Mutational analysis of a minibinder against a PIN domain-containing protein

The target is a PIN domain-containing protein. Its binding site is a mostly helical surface where aromatic and aliphatic side chains lie among lysines and arginines.

Target sequence: MKIFVDANVLIAVLNKQYPLFPYAARVLSLSDKNGFQVYTSPICLAIAFYFSEKRSGTQLAKNKIGILSEKLKITTTDQNIVKLTSENPAIHDFEDGLEYYSAIQSDCKVIITEDLNDFYFSEIPVYNCNTFISNLNA

The starting design, an 83-residue helical minibinder: EEEEEAEEDLEDLLAYFRFLLWFLRAIFPNDDDEDDWFFRALIEELERLIRALENGAMSPEEVFRRFWRILDEFERRAEERQR

Predicted structure:
């Protein structure tokens, strides 16, 4: 199963933010489980770097991103994704559209984010970390 | 079927703890914050819990409770510092 994680999930792990950190880390740990592939976008990584740099400084933030990304699959953003985003009248935040269509192009089956409303236009399921983990255990 | 669920729970918990241990070890030498003592203790506890799971010395349920108790203690101390 291919899952896409939003920047806020990455930030929770990178910055060890409580109370979300253990739940976000549990989602990311699925990258080590057979049958799962955890995806994120270059845009999500850039956002996560910004918040990690604010907390830890540039060098540690680069190191943490590099370490975490060893477990992740990275989506691409090409001309088709830009076109799909710009042509979808339901999408108001262009960044969210780029992230969404990059997940779709990689054949992700779900989106994991703590801000569910950011992906109100999604045609695939959107969960926060707790809900997704609860659904797997059920 | 209960054995299959118990095996899946065990494997999932080990993957989670191994991911946490790997990540914390990788960043810890360069992590300069006042919670250093907590993350050192968490690394050591993760090592113990993983061994207990691998050896069957402790049930996955008991291991999970010990893990979350440590995290609850940290969260409580973090909230007190914000006061």
């Amino acid at each position: 199963m291919k899952i896409f994680v939003d920047a806020n999930v990455l930030i929770a792990v990178l910055n060890k933010q409580y109370p979300l950190f253990p739940y976000a880390a549990r989602v990311l740990s699925l990258s080590d489980k057979n049958g799962f592939q955890v995806y994120t976008s270059p845009i999500c990584l850039a956002i996560a770097f910004y918040f990690s740099e604010k907390r830890s400084g540039t060098q540690l933030a680069k190191n943490k991103i590099g370490i975490l990304s060893e477990k992740l699959k990275i989506t691409t953003t090409d001309q088709n994704i830009v076109k799909l985003t710009s042509e979808n009248p339901a999408i108001h935040d262009f960044e969210d559209g780029l992230e969404y269509y990059s997940a779709i192009q990689s054949d992700c089956k779900v989106i994991i984010t703590e801000d569910l409303n950011d992906f109100y236009f999604s045609e695939i399921p959107v969960y926060n970390c707790n809900t997704f983990i609860s659904n797997l255990n059920a | 079927e209960e054995e299959e669920e118990a095996e899946e729970d065990l494997e999932d918990l080990l993957a989670y703890f191994r991911f946490l241990l790997w990540f914390l070890r990788a960043i810890f030498p360069n992590d300069d914050d006042e919670d250093d003592w907590f993350f050192r203790a968490l690394i050591e506890e993760l090592e113990r819990l993983i061994r207990a799971l691998e050896n069957g010395a402790m049930s996955p349920e008991e291991v999970f409770r010990r893990f979350w108790r440590i995290l609850d203690e940290f969260e409580r101390r973090a909230e007190e510092r914000q006061r």

All structures and binding effects are computed rather than measured, and may be mistaken. Each step mutates the best binder so far, called the working design, and is compared with it. Residues belong to the binder unless marked as the target's.

Step 1 makes F74V in helix 3, where the phenylalanine rests against target Y18. Judged against the starting design, the variant's predicted hold on the target is looser. Valine still reaches target Y18, as E75 now does, but I27, D31 and D33 lose their contacts with target K16. A small branched side chain probably replaces ring-to-ring packing poorly, and F74 stays.

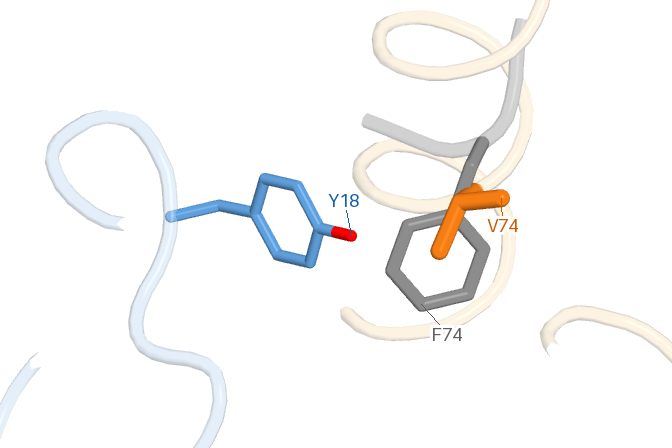
F74V is shown with the old side chain in gray, the new one in orange and target Y18 in blue. Only one of the repeated predictions is pictured each time, with dashes for its possible hydrogen bonds; the text counts only contacts that most of the models share.

Step 2 introduces D12Y in helix 1, replacing an aspartate that lies against target K33 and forms a salt bridge with it. Predicted binding stays put. The tyrosine contacts target L30, K33 and F36, while E11 takes over the salt bridge, which may offset the loss of the aspartate. The mutation is not kept.

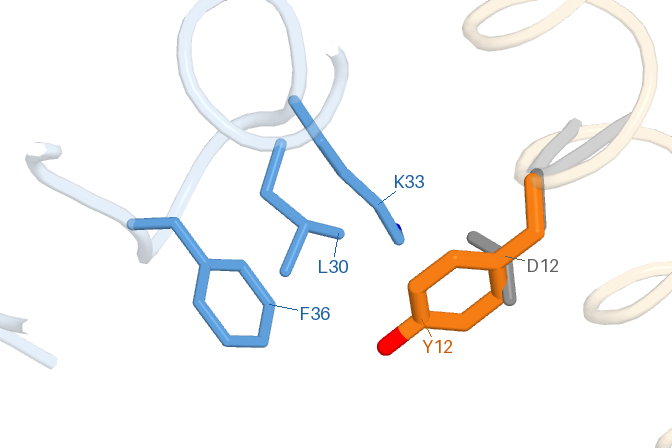
D12Y is shown with target L30, K33 and F36.

Step 3 combines F39E in helix 2 with E75W in helix 3. F39 lies against target K16, and E75 grazes target P19. The pair is expected to leave affinity intact. E39 adds a salt bridge to target K16 and W75 meets target Y18, but Y16, I27 and L71 lose packing against target S29, K16 and Y18, respectively. Gains and losses appear to cancel, and neither mutation is retained.

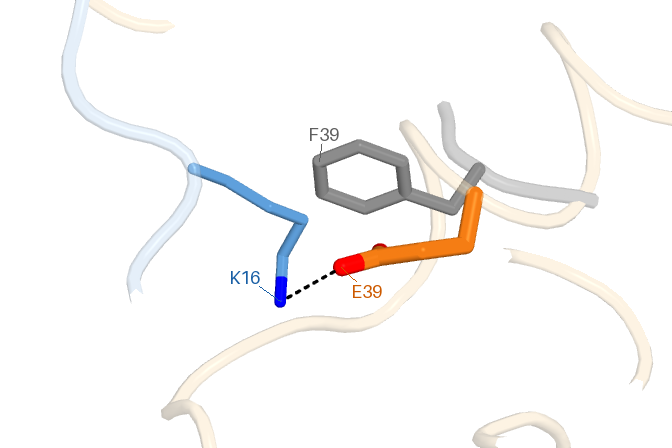
F39E is shown with target K16.

Step 4 pairs F39W with F74Y, at phenylalanines that contact target K16 and Y18, respectively. The combination is predicted to be favorable for binding. W39 spans target K16 and F21, and Y74 stays on target Y18, which gains a hydrogen bond from the L71 backbone and contact with E75. The larger aromatics may fill the interface better, although their contributions cannot be separated. Both enter the working design.

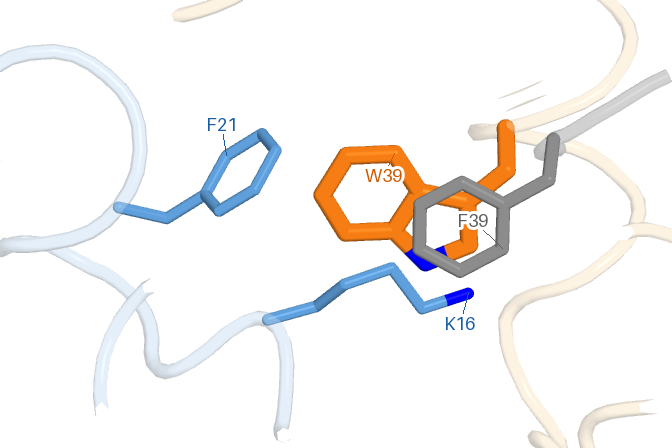
F39W is shown with target K16 and F21.

Step 5 makes F64E in helix 3, where the phenylalanine only brushes target R26. The variant is modelled to be as good a binder as the working design. E64 forms a salt bridge with that arginine, perhaps gaining no more than it costs to strip water from the charges. The working design is unchanged.

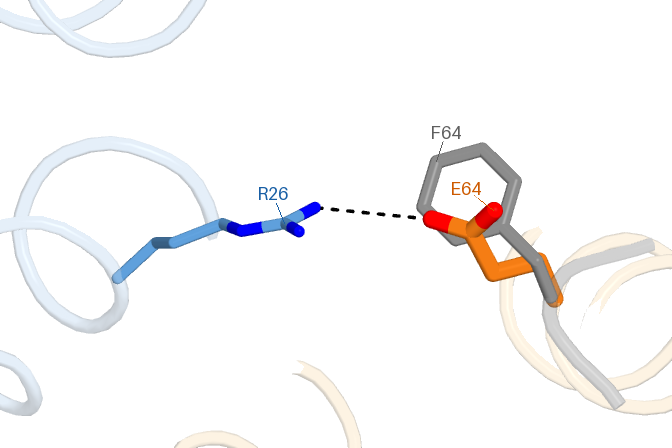
F64E is shown with target R26.

Step 6 introduces Y16L in helix 1. The tyrosine donates a hydrogen bond to the backbone of target P22 and lies across target A25, R26 and S29. The variant's predicted hold on the target is far looser. No reliable bound arrangement emerges, so the leucine's contacts are unknown. It plausibly cannot cover the target helix as a flat ring does, and Y16 stays.

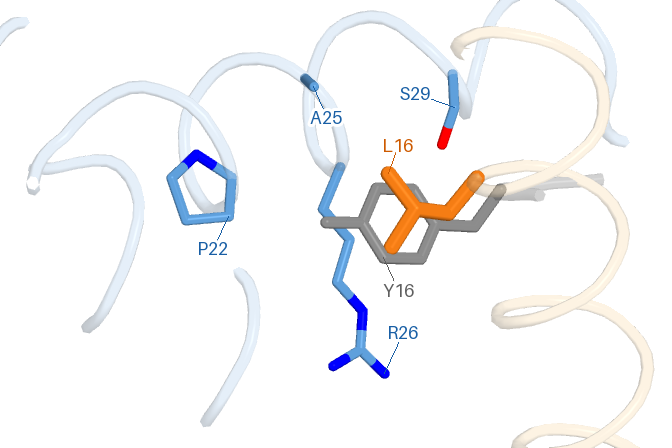
Y16L is shown with target P22, A25, R26 and S29.

Step 7 makes A15I in helix 1, at an alanine that scarcely reaches target S29. Predicted binding goes up. Isoleucine fits against target S29, D32 and K33, while D12 gives up its packing against that lysine. The larger side chain likely fills space that alanine leaves open, and A15I is carried forward.

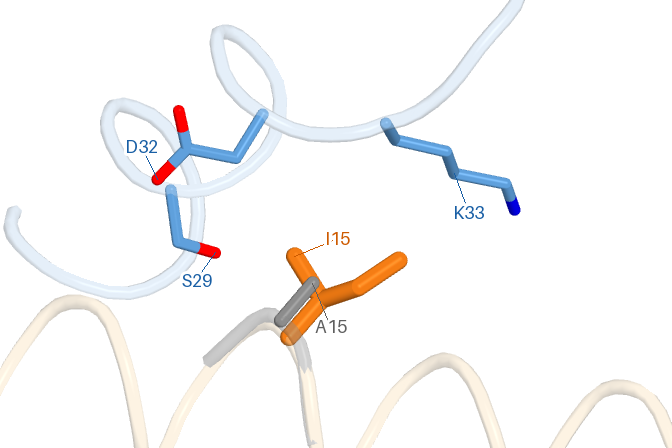
A15I is shown with target S29, D32 and K33.

Step 8 combines L20F and F28N in helix 1. L20 sits against target F21 and A25, whereas F28 has no lasting target contact. The pair is expected to lower affinity sharply. F20 keeps the leucine's partners and N28 forms a hydrogen bond with target K16, which loses its salt bridge to D31. Crowding at position 20 or lost support for the binder's fold at position 28 could contribute. Both mutations are discarded.

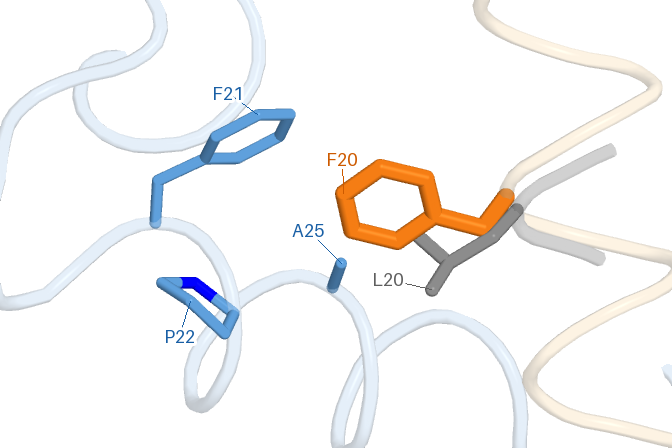
L20F is shown with target F21, P22 and A25.

Step 9 pairs F64E with A78L in helix 3. F64 lightly touches target R26, and A78 makes no consistent contact. The combination is predicted to be favorable for binding. E64 forms a salt bridge with target R26, and L78 reaches target Y18. Because F64E was neutral in an earlier design, the leucine's added packing is the likelier cause, but A78L is not tested alone. Both join the working design.

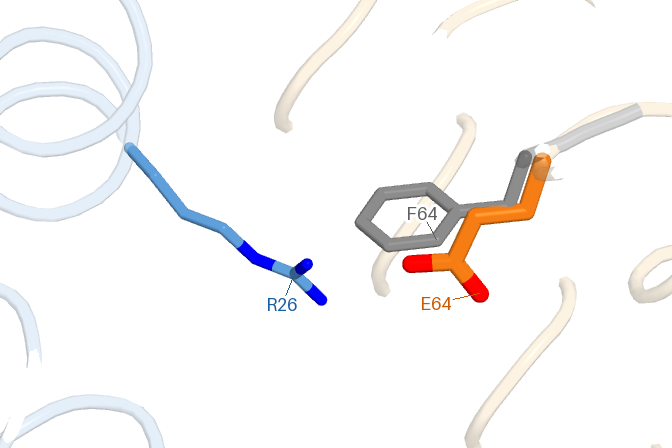
F64E is shown beside target R26.

Step 10 makes L20F alone, replacing the leucine that contacts target F21 and A25. The variant is modelled to be a worse binder than the working design. The ring keeps those partners and adds target P22, so lost contacts do not explain the result. Phenylalanine may be too bulky or rigid for this space, and L20 stays.

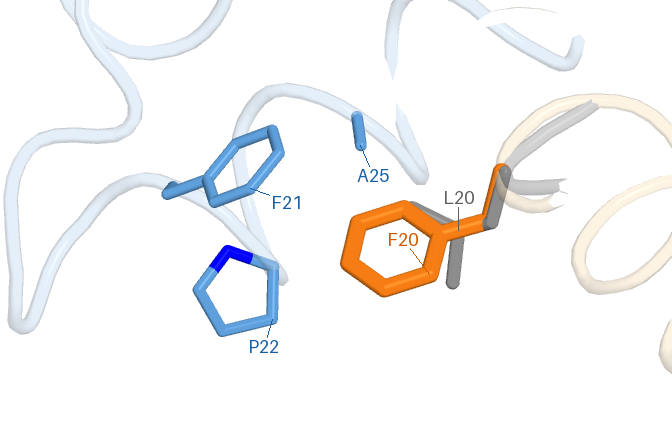
L20F is shown beside target F21, P22 and A25.

Step 11 combines D36S in helix 2 with Y74V. D36 has no stable partner on the target, while Y74 rests on target Y18. Against the working design, the variant's predicted hold is much looser. S36 likewise finds no partner, V74 still contacts target Y18, and L20 loses target A25. Removing the ring may matter, but this step does not separate the mutations. Neither is kept.

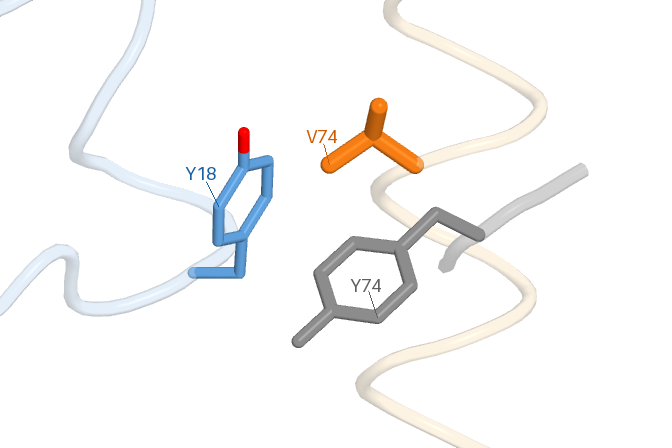
Y74V is shown with target Y18.

Step 12 introduces N30E in the loop after helix 1, where the asparagine grazes target L60. Predicted binding is unchanged. E30 only skims target L60 and N63, and D31 gains contact with target L60. The position seems too peripheral for the added charge to matter, and the mutation is left out.

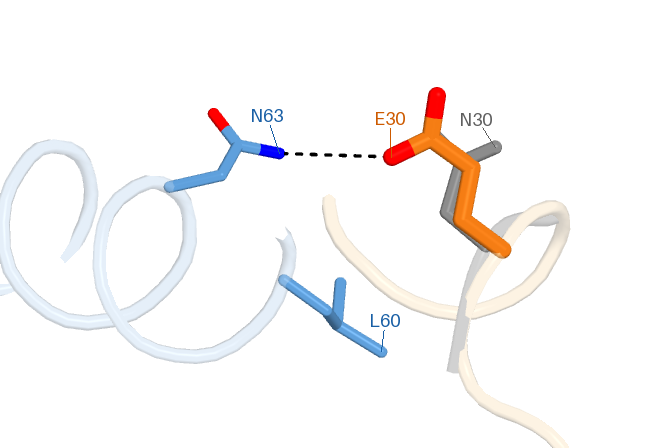
N30E is shown with target L60 and N63.

Step 13 pairs P60A with Y74V in helix 3. P60 makes no persistent target contact, and Y74 lies against target Y18. The pair is expected to lower affinity. A60 gains no partner and V74 remains on target Y18, so the contacts offer little explanation, though valine presumably covers less of that ring. Both mutations are dropped.

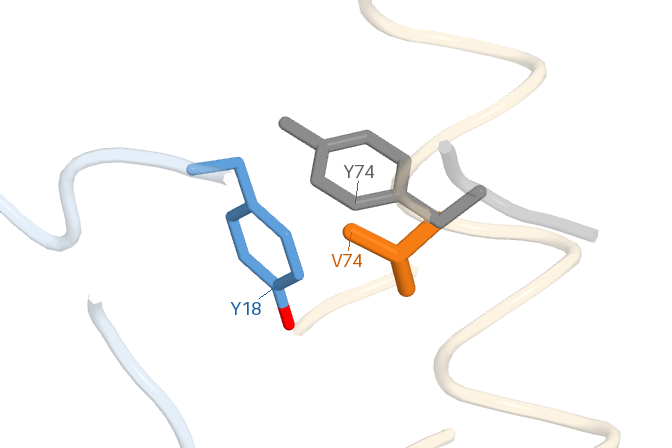
Y74V is shown beside target Y18.

Step 14 makes Y74V alone, again replacing the tyrosine next to target Y18. The mutation is predicted to be unfavorable for binding. Here valine hardly reaches target Y18, supporting the inference that this position needs an aromatic ring. Y74V could account for the loss in step 13, while the larger loss in step 11 suggests an added cost from D36S. Y74 is retained.

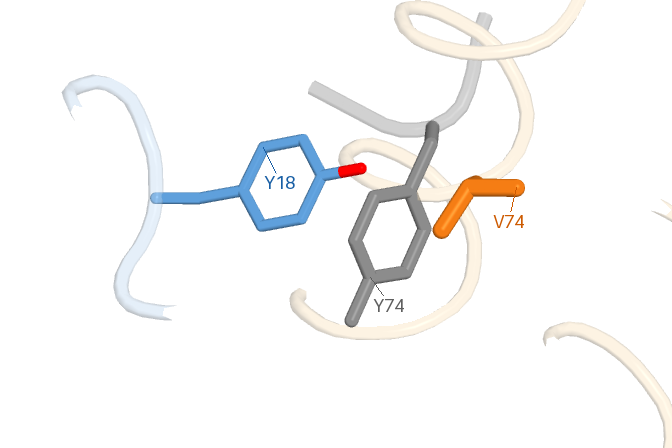
Y74V is shown next to target Y18.

Step 15 combines L20F with I27V in helix 1. L20 contacts target F21 and A25, and I27 contacts target K16 and K64. The variant is modelled to bind less well than the working design. F20 adds target P22 and L24 meets target F21, but V27 keeps only target K64, and D33 loses its salt bridges to target K16 and R55. Since L20F is unfavorable alone, the effect of I27V is unresolved. Neither is adopted.

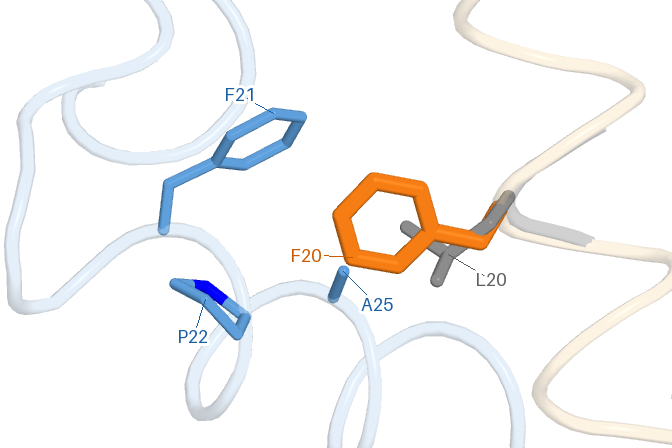
L20F is shown next to target F21, P22 and A25.

Step 16 makes Y16F, at the tyrosine that lies on target A25 and R26 and hydrogen-bonds to the backbone of target P22. The variant's predicted hold is neither firmer nor looser. F16 preserves the packing without the hydrogen bond, and L20 loses target A25. Taken with Y16L, this suggests that the ring matters more than the hydroxyl. The working design keeps Y16.

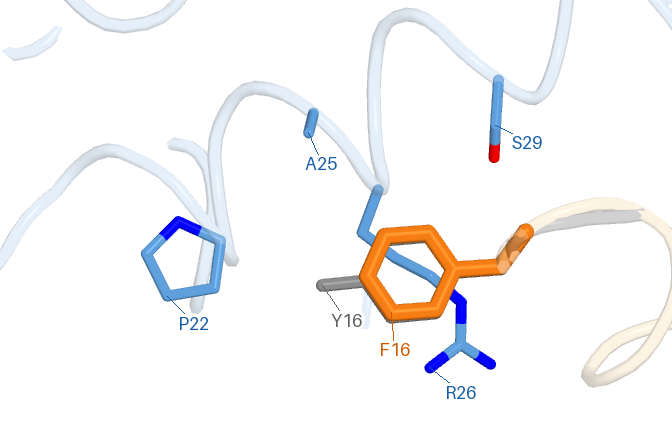
Y16F is shown with target P22, A25, R26 and S29.

The best design overall is the one from step 9, carrying A15I, F39W, F64E, F74Y and A78L. It is predicted to bind far better than the starting design, and its interface is modelled with confidence.

Final sequence: EEEEEAEEDLEDLLIYFRFLLWFLRAIFPNDDDEDDWFWRALIEELERLIRALENGAMSPEEVERRFWRILDEYERRLEERQR

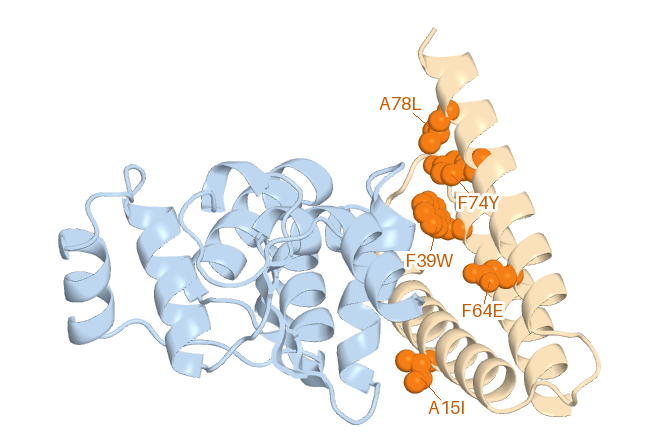
The final complex is shown with the target in pale blue, the binder in pale orange and the side chains that differ from the start as orange spheres.

For this target, the predictions favor a hydrophobic face on helix 1, with isoleucine rather than alanine at position 15, an aromatic ring at 16 and leucine at 20. F19, W22 and F23 extend this face toward target V13, L28, I67, L68 and K71, although they are never varied. The predictions also favor enclosing target Y18 with helix 3, using an aromatic at 74 alongside L71 and L78, and placing tryptophan at 39 against target K16 and F21. Support for W39 and L78 comes only from paired mutations.

Acidic residues at 12, 31, 33 and 64 complement the target's lysines and arginines, but an added salt bridge alone brings no predicted gain at 64. The substitutions to avoid, on these predictions, are leucine at 16, phenylalanine at 20 and valine at 74, with F28N and D36S also suspect.